A phenylalanine on a loop of the target lay at the center of this binding site, with side chains from two helices of the binder gathered around it. The target was an RcnB family protein from Novosphingobium, possibly a single domain of it, and the binder was a minibinder of 81 residues. All structures and binding effects described here were computed, and none was measured.

Target sequence: MWDRGWRSDRRYDWYGWRSGHRDTFHLGFYYPPYRGYNYSRIGIGFFLGSAFYGSDYWIADPWAYRLPPAYGPYRWVRYYNDALLVDVDDGQVVDVLYGVFW

Starting binder sequence: SPDEAAEIIFNLIQSGDTRGLTAFVKSEFRSSSEEELAEIAVAFLRRLKESGASNEEILEIARQFFNGVGPQVYEELAEIV

Co-folded model of the target and the binder:
């Protein structure tokens, strides 16, 4: 079960880290899995189709962005300019950071 | 079957059983193939339209529970909203 308490842990200060490391957060253009798909703001508790958390979308090193490690069924994924933490067994989004990337 | 799952989801929405709805959708995501999920979503969205739901209601529910489930889902949305 994921705990969003990491947001109070100074080790995982992605916002502050980004201000001094902007090139690290520049991922460039996002290619959605389906043609014609449009960005939709994803809330915690929402469900996301599995094409959106295939390995091409995984954030391989969350620490590079000062995000906490993911354990068990959870995976940090890129979604447009957002970072999502997804339960890959059922597609439920359990954490979201909006506008992390550019 | 997709029609049976769609009817269960519809009934959970109509009764306001938010926790039961989330639990059922979660179970379907775990157990169903991508193609089955897309079929369930399409069947559900059609039933929701037939019940008289507004376009806004249909789009919001699809965004929350079936976002990115397959191209046939957003194709269906384009036909019914």
């Amino acid at each position: 079960m994921w705990d969003r308490g990491w947001r109070s842990d100074r080790r995982y200060d992605w916002y502050g880290w980004r201000s001094g490391h902007r090139d690290t957060f520049h991922l460039g253009f996002y290619y959605p899995p389906y043609r014609g798909y449009n960005y939709s703001r994803i809330g915690i508790g929402f469900f996301l189709g599995s094409a959106f958390y295939g390995s091409d979308y995984w954030i391989a090193d969350p620490w590079a962005y000062r995000l906490p490690p993911a354990y068990g069924p959870y995976r940090w994924v890129r979604y447009y300019n957002d970072a999502l933490l997804v339960d890959v067994d059922d597609g439920q989004v359990v954490d979201v950071l909006y506008g992390v990337f550019w | 079957s997709p029609d049976e799952a769609a009817e269960i989801i519809f009934n959970l929405i109509q009764s306001g059983d938010t926790r039961g709805l989330t639990a059922f959708v979660k179970s379907e995501f775990r157990s169903s193939s991508e193609e089955e999920l897309a079929e369930i979503a399409v069947a559900f969205l059609r039933r929701l339209k037939e019940s008289g739901a507004s376009n806004e209601e249909i789009l919001e529910i699809a965004r929350q529970f079936f976002n990115g489930v397959g191209p046939q889902v957003y194709e269906e949305l384009a036909e019914i909203v």

That phenylalanine was F47. In the starting model, the binder's T22, V25, K26 and F29 from helix 2 rested against it, as did F65 from helix 4. To one side, binder K26 and R30 met an acidic patch formed by target D87, D89 and D90. Helix 4 and the loop after it ran along target S40 to G49, while helix 5 lay against target Y34. Each round made one or more replacements in the baseline, the best design up to that point.

## Round 1: position 63

The first replacement was R to H at position 63, in helix 4. The arginine had lain against target S40 and F46 and formed a hydrogen bond to the backbone of R41.

By the model, the variant was more likely to bind, and it became the baseline. Histidine kept those contacts and added packing against target I42, although binder Y74 lost its hydrogen bond to the backbone of target R35. A compact ring that can still form hydrogen bonds probably suited this partly polar, partly hydrophobic surface better than a long, charged chain.

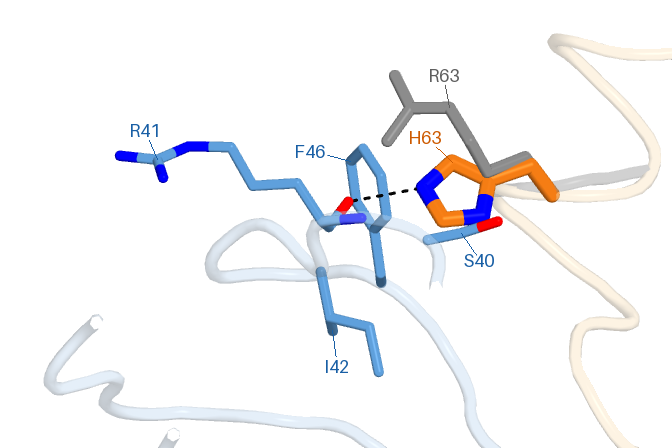
R to H at position 63 beside target S40, R41, I42 and F46, with the old side chain in gray, the new one in orange and target residues in blue. The close-ups each come from a single predicted structure, whose polar contacts are dashed; the text follows the consensus of the predictions, so the two can differ.

## Round 2: positions 26, 63 and 70

This round combined K to R at position 26, H back to R at position 63, and G to A at position 70. K26 had packed against target F47 and D90, with a salt bridge to D90 and a hydrogen bond to Q92. H63 had held the contacts just described, and G70, in the loop, had only grazed target Y34.

The model judged this design far less likely to bind. It gave no reliable placement on the target, so new contacts could not be read. Arginine preserves lysine's charge but has a broader tip, which may have fitted poorly between D90 and Q92. The reversal at position 63 could also have contributed.

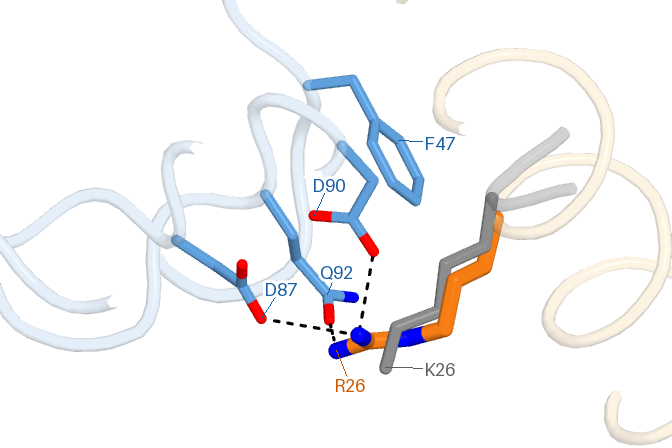
K to R at position 26, with target F47, D87, D90 and Q92.

## Round 3: positions 29 and 30

Two neighbors in helix 2 changed, F to M at position 29 and R to M at position 30. F29 had rested on target F47 and D90, while R30 had packed against D89 and D90 and formed salt bridges with them.

Binding became much less likely in the model, and the complex had no dependable geometry. Methionine offers neither a flat ring for F47 nor a positive charge for the aspartates, so either loss could have mattered.

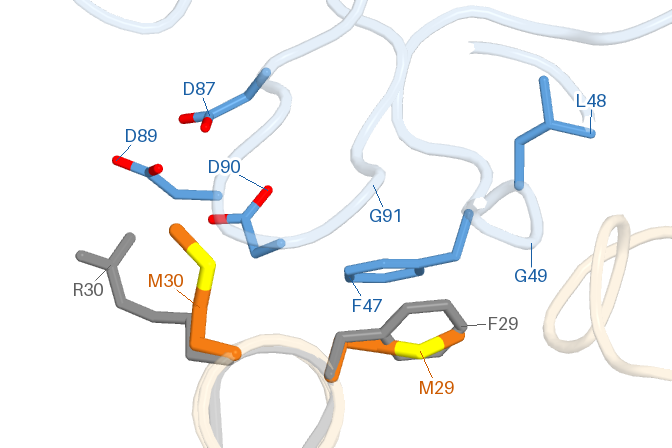
F to M at position 29 and R to M at position 30, overlaid on the earlier design's pose near target F47, D87, D89 and D90.

## Round 4: positions 26, 29 and 74

The replacements were K to A at position 26, F to L at position 29, and Y to F at position 74. The first two residues had both touched target F47 and D90, with K26 also bonding to Q92. Y74, in helix 5, had lain against target G36.

This variant was far less likely to bind, by the model, and its position on the target was uncertain. Alanine could not make the lysine's salt bridge or hydrogen bond, and leucine removed an aromatic partner of F47. These were plausible causes, though inseparable from the loss of the hydroxyl at position 74.

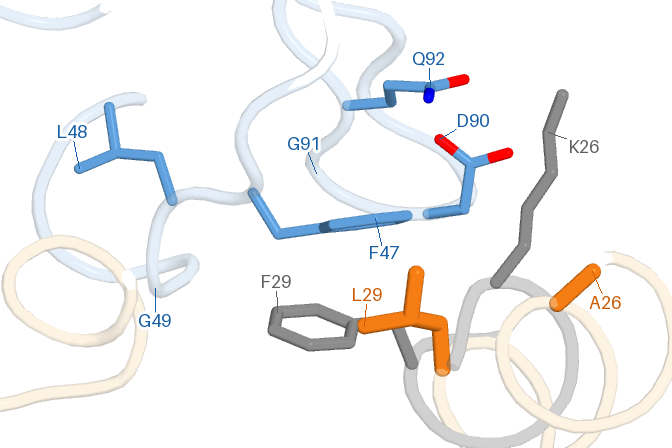
F to L at position 29 and K to A at position 26, overlaid on the earlier pose beside target F47, D90 and Q92.

## Round 5: positions 22, 26 and 30

Helix 2 received T to I at position 22, K to R at position 26, and R to M at position 30. T22 had touched target F47, K26 had spanned F47, D90 and Q92, and R30 had paired with D89 and D90.

The predicted likelihood of binding dropped sharply, and no trustworthy complex emerged. The replacements at 26 and 30 had each appeared in an earlier unfavorable combination. Disturbing both basic residues opposite the acidic patch was a reasonable explanation, leaving the effect of isoleucine unknown.

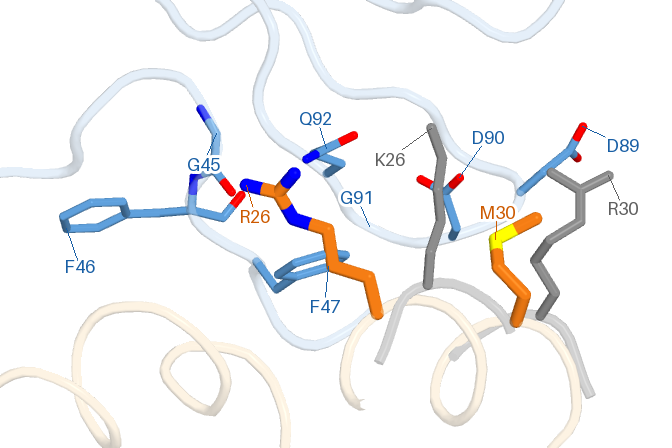
K to R at position 26 and R to M at position 30, superposed on the earlier pose with target F47, D89, D90 and Q92.

## Round 6: positions 65, 69 and 74

Here the changes were F to P at position 65, V to T at position 69, and Y to F at position 74. F65 had packed against target F47, V69 had brushed Y34 and G49, and Y74 had rested on G36.

By the model, the design was much less likely to bind, with no settled orientation. Proline was the leading suspect. It removed a ring from beside F47 and, lacking a backbone NH, may have distorted helix 4 next to Q64, whose backbone bonded to that of target F47.

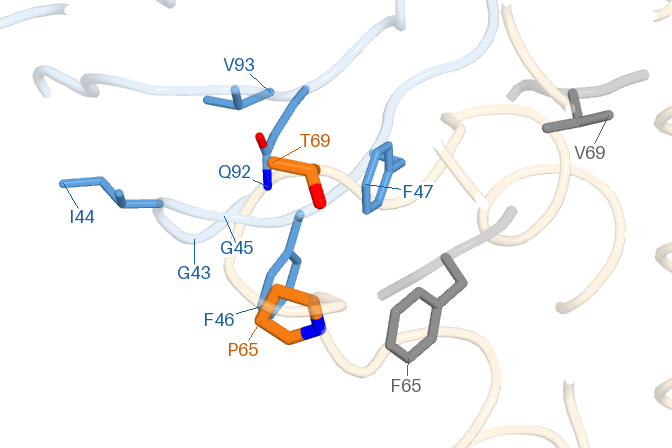
F to P at position 65 and V to T at position 69, laid onto the earlier pose near target G45, F46 and F47.

## Round 7: positions 34, 68 and 70

This round made E to S at position 34, G to E at position 68, and G to K at position 70. All had been light contacts in the baseline: E34 with target S50 and A51, G68 with Y34, Y37, G49 and F52, and G70 with Y34.

The model rated binding far less likely and could not place the binder with confidence. Glycine fits tight spaces and adopts backbone angles that other residues resist, so long, charged side chains may have disrupted the loop. The lost charge at position 34 was another possibility.

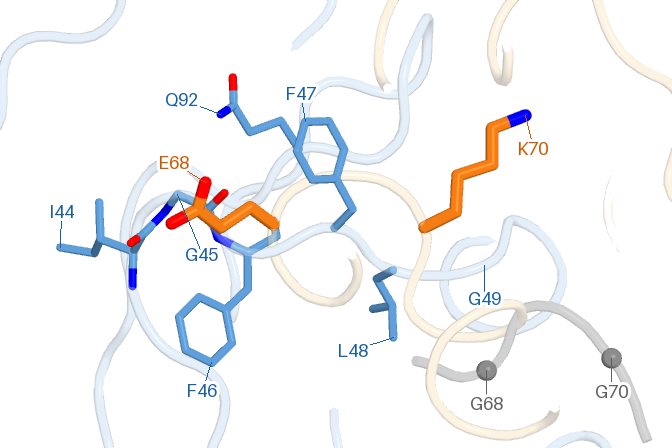
G to E at position 68 and G to K at position 70, overlaid on the earlier pose beside target F46, F47, L48 and G49.

## Round 8: positions 26 and 29

The replacements were K to W at position 26 and F to W at position 29. Both original residues had packed against target F47 and D90, and the lysine had supplied polar bonds to D90 and Q92.

The variant proved much less likely to bind in the model, which found no convincing arrangement. Two bulky indole rings one helical turn apart probably crowded the space around F47, and the lysine's salt bridge was no longer possible.

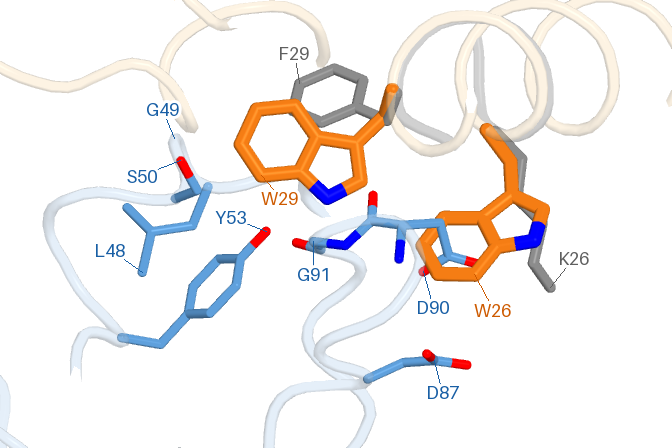
F to W at position 29 and K to W at position 26, superposed on the earlier pose near target L48, Y53, D87 and D90.

## Round 9: positions 25, 64 and 68

This design carried V to I at position 25, Q to R at position 64, and G to F at position 68. V25 had touched target F47. Q64 had packed on F46 and shared a backbone hydrogen bond with F47, while G68 had lightly met Y34, Y37, G49 and F52.

By the model, it was far less likely to bind. Yet I25 and R64 retained their predecessors' contacts, and F68 packed against target Y37, I42, L48 and F52. The contacts did not explain the decline. Strain from replacing the loop glycine was one possibility, and the added hydrophobic contact did not guarantee a better prediction.

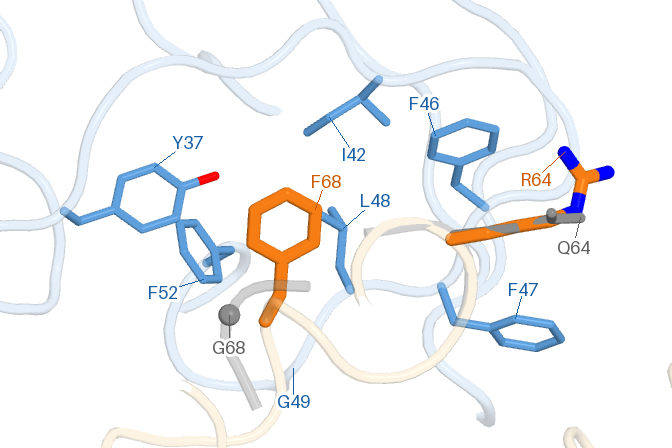
G to F at position 68 and Q to R at position 64, with target Y37, I42, F46, F47, L48 and F52.

## Round 10: position 34

A single replacement was made in helix 3, E to K at position 34. The glutamate had been in only faint contact with target S50 and A51.

This change alone made binding far less likely, by the model, and left the complex poorly defined. So light a contact hardly accounted for the result. Glutamate had accepted a hydrogen bond from target S50 in the starting model, which neither lysine nor the short serine of round 7 would easily reproduce. Its charge may also have helped organize the binder itself.

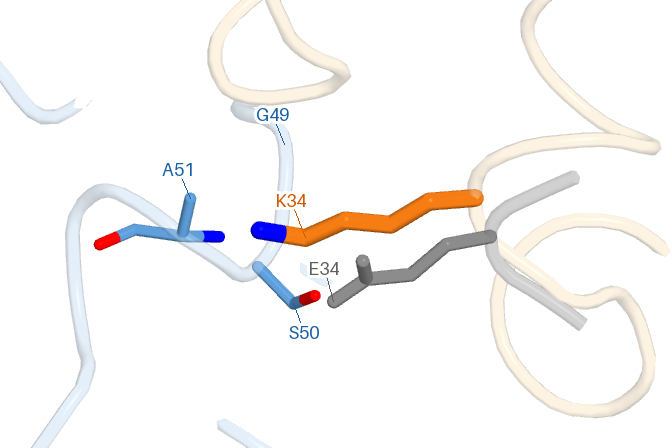
E to K at position 34, laid onto the earlier pose beside target G49, S50 and A51.

## Round 11: positions 29, 63 and 74

The round joined F to M at position 29, H to N at position 63, and Y to R at position 74. F29 had contacted target F47 and D90, H63 had contacted S40, R41, I42 and F46, and Y74 had lain on G36.

The modelled chance of binding fell steeply, with no reliable structure to inspect. As in round 3, methionine had displaced the ring at position 29, a recurring suspect that was not isolated in either case.

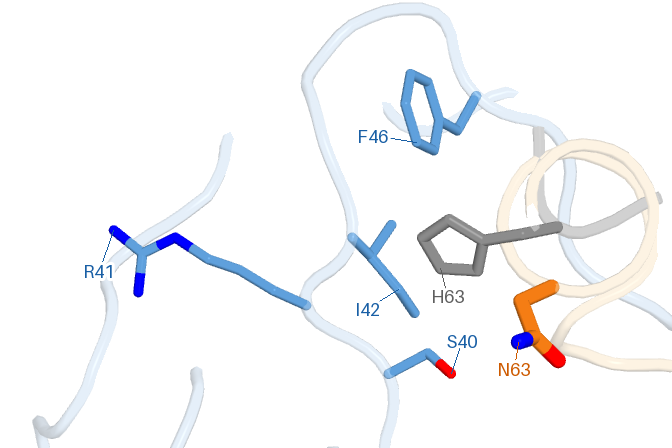
H to N at position 63, overlaid on the earlier pose with target S40, R41, I42 and F46.

## Round 12: positions 63, 64 and 65

Consecutive residues of helix 4 changed: H to N at position 63, Q to R at position 64, and F to Y at position 65. H63 had packed on target S40, I42 and F46 and bonded to the backbone of R41. Q64 had met F46 and the backbone of F47, and F65 had rested against F47.

The model found this variant more likely to bind, and all three replacements entered the baseline. N63 kept the R41 bond and the F46 contact but gave up S40 and I42. R64 and Y65 preserved the earlier contacts, and binder Y74 regained its bond to the backbone of target R35.

These small shifts did not clearly explain the gain, and no single replacement could be credited. N63 and R64 were evidently acceptable in this setting, which turned suspicion toward their companions in rounds 11 and 9.

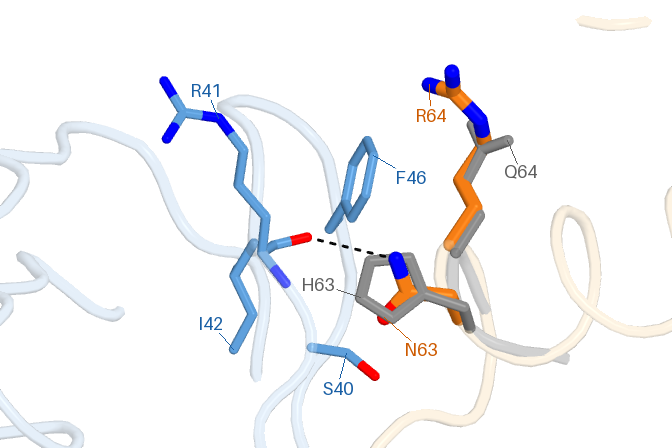
H to N at position 63 and Q to R at position 64, with target S40, R41, I42 and F46.

## Round 13: positions 29, 65 and 68

The replacements were F to Y at position 29, Y to P at position 65, and G to D at position 68. F29 and Y65 had both packed against target F47, with F29 also touching D90. G68 had skimmed target Y34, Y37, G49 and F52.

Binding was much less likely according to the model, and the binder's placement was unresolved. Proline at 65 and a side chain at 68 both echoed earlier setbacks, suggesting that the backbone through this region was sensitive to change.

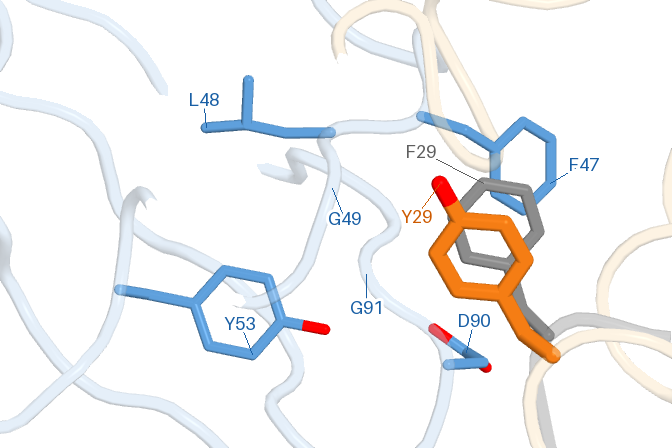
F to Y at position 29, superposed on the earlier pose near target F47, Y53 and D90.

## Round 14: positions 29, 63 and 70

This variant had F to Y at position 29, N to S at position 63, and G to A at position 70. F29 had rested on target F47 and D90, N63 had met F46 and the backbone of R41, and G70 had grazed Y34.

It was about as likely to bind as the baseline, by the model, and was not carried forward. Y29 kept the old contacts, S63 traded its predecessor's for a hydrogen bond to target S40, and A70 still only brushed Y34. Unless opposing effects cancelled, all three were tolerated, making Y29 an unlikely cause of the decline in round 13.

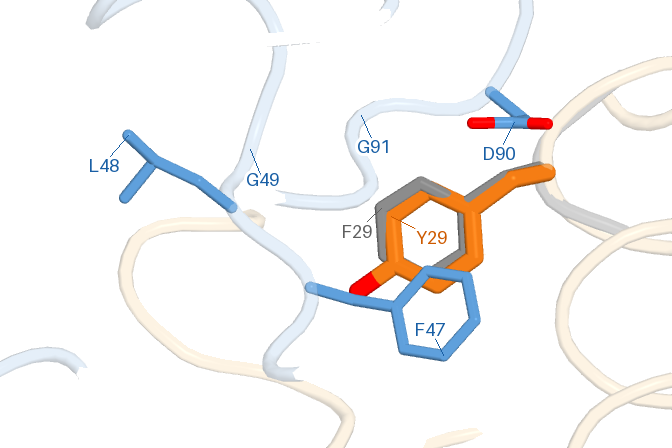
F to Y at position 29, with target F47, L48, G49 and D90.

## Round 15: positions 29 and 74

The changes were F to H at position 29 and Y to D at position 74. F29 had packed against target F47 and D90. In this baseline, Y74 had lain against target Y34, G36 and Y37 and bonded to the backbone of R35.

By the model, the design was more likely to bind, and it became the new baseline. H29 retained both contacts, while D74 exchanged the tyrosine's interactions for a hydrogen bond to target Y34. Binder R30 stopped packing against target D90 but kept the salt bridge. Histidine may have suited a position between an aromatic ring and a carboxylate, and aspartate may have paired well with the hydroxyl of Y34. Their separate contributions remained unknown.

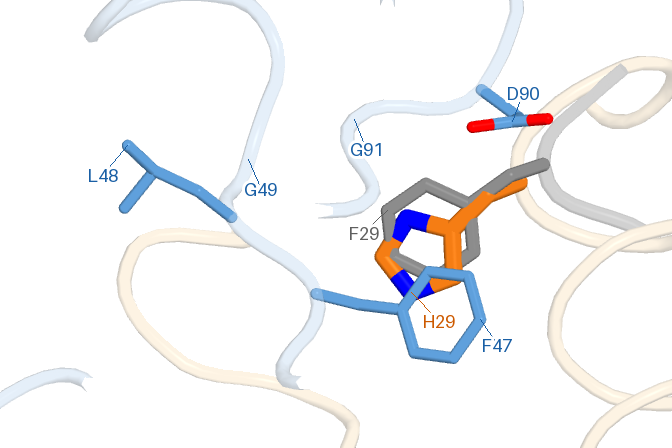
F to H at position 29, beside target F47, L48, G49 and D90.

## Round 16: positions 67 and 69

The loop received N to R at position 67 and V to M at position 69. N67 had hydrogen-bonded to target Y37, packed on Y37 and L48, and paired its backbone with that of G49. V69 had lightly touched target Y34 and G49.

The model made this variant less likely to bind, and the baseline stood. R67 kept the Y37 and G49 bonds but left L48. It packed on target S40 and I42 and added hydrogen bonds to Y79 and the backbones of S40 and F47, while M69 remained peripheral. Elsewhere, binder R30 gained packing on target D89 and D90, and G70 gained a backbone bond to Y34.

However, binder N63 lost its hold on target R41 and F46. The long arginine may have intruded on its neighbor's site, at a cost that the new bonds did not repay.

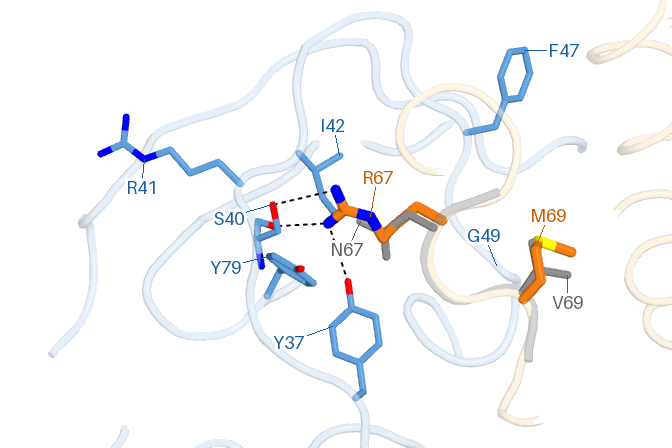
N to R at position 67 and V to M at position 69, with target Y37, S40, R41, I42, F47, G49 and Y79.

## Round 17: positions 7, 10 and 70

The replacements were E to Q at position 7, F to L at position 10, and G to A at position 70. E7 and F10, in helix 1, had made no consistent contact with the target, and G70 had only brushed target Y34.

The predicted likelihood of binding was essentially unchanged, so the baseline was retained. Q7 and L10 stayed clear of the interface, and A70 kept the faint contact. As in round 14, there appeared to be room for a methyl group at position 70.

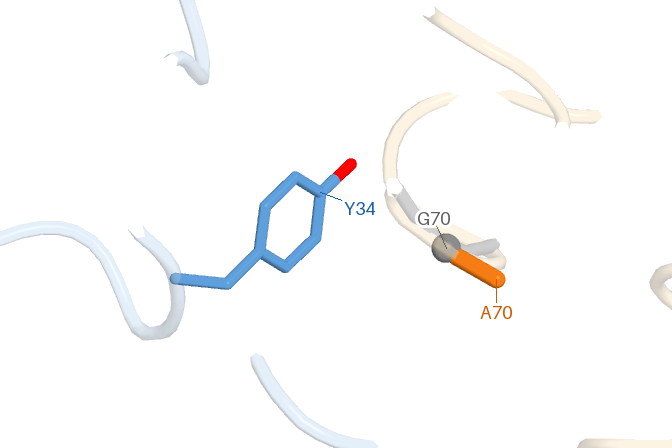
G to A at position 70, beside target Y34.

## The resulting design

The best design was that of round 15, which differed from the start by H29, N63, R64, Y65 and D74. By the model, it was far more likely to bind than the starting binder, and its interface was predicted with confidence.

Final binder sequence: SPDEAAEIIFNLIQSGDTRGLTAFVKSEHRSSSEEELAEIAVAFLRRLKESGASNEEILEIANRYFNGVGPQVDEELAEIV

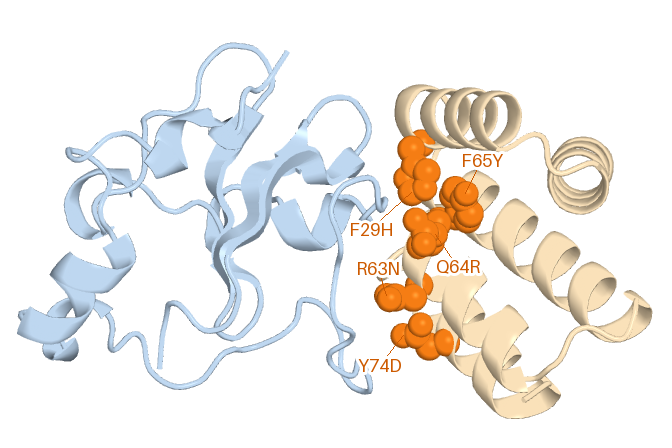
The whole final complex, with the target in pale blue, the binder in pale orange and the side chains that differ from the start as orange spheres.

The predictions favored a binder that enclosed target F47 with T22, V25, the stem of K26, and rings at positions 29 and 65. Phenylalanine, tyrosine and histidine were all accommodated at 29, and phenylalanine or tyrosine at 65. Beside this cluster, the favored designs kept K26 against target D90 and Q92, R30 against D90, and E34 near S50.

Along the target's loop, the predictions favored a compact polar residue at position 63, with histidine or asparagine reaching the R41 backbone and F46. Glutamine or arginine at 64 and asparagine at 67 supplied backbone bonds to target F47 and G49. At the edge, P71 rested on target Y34, and the best design added a hydrogen bond to it from D74.

The clearest replacement to avoid was lysine at 34, the only unfavorable change tested alone. Evidence from combinations also argued against replacing K26, R30 or G68, and against proline at 65, arginine at 67, and methionine, leucine or tryptophan at 29. Overall, the predictions favored preserving the F47 cluster, the salt bridges and the shape of the loop over adding bulk to gain contacts.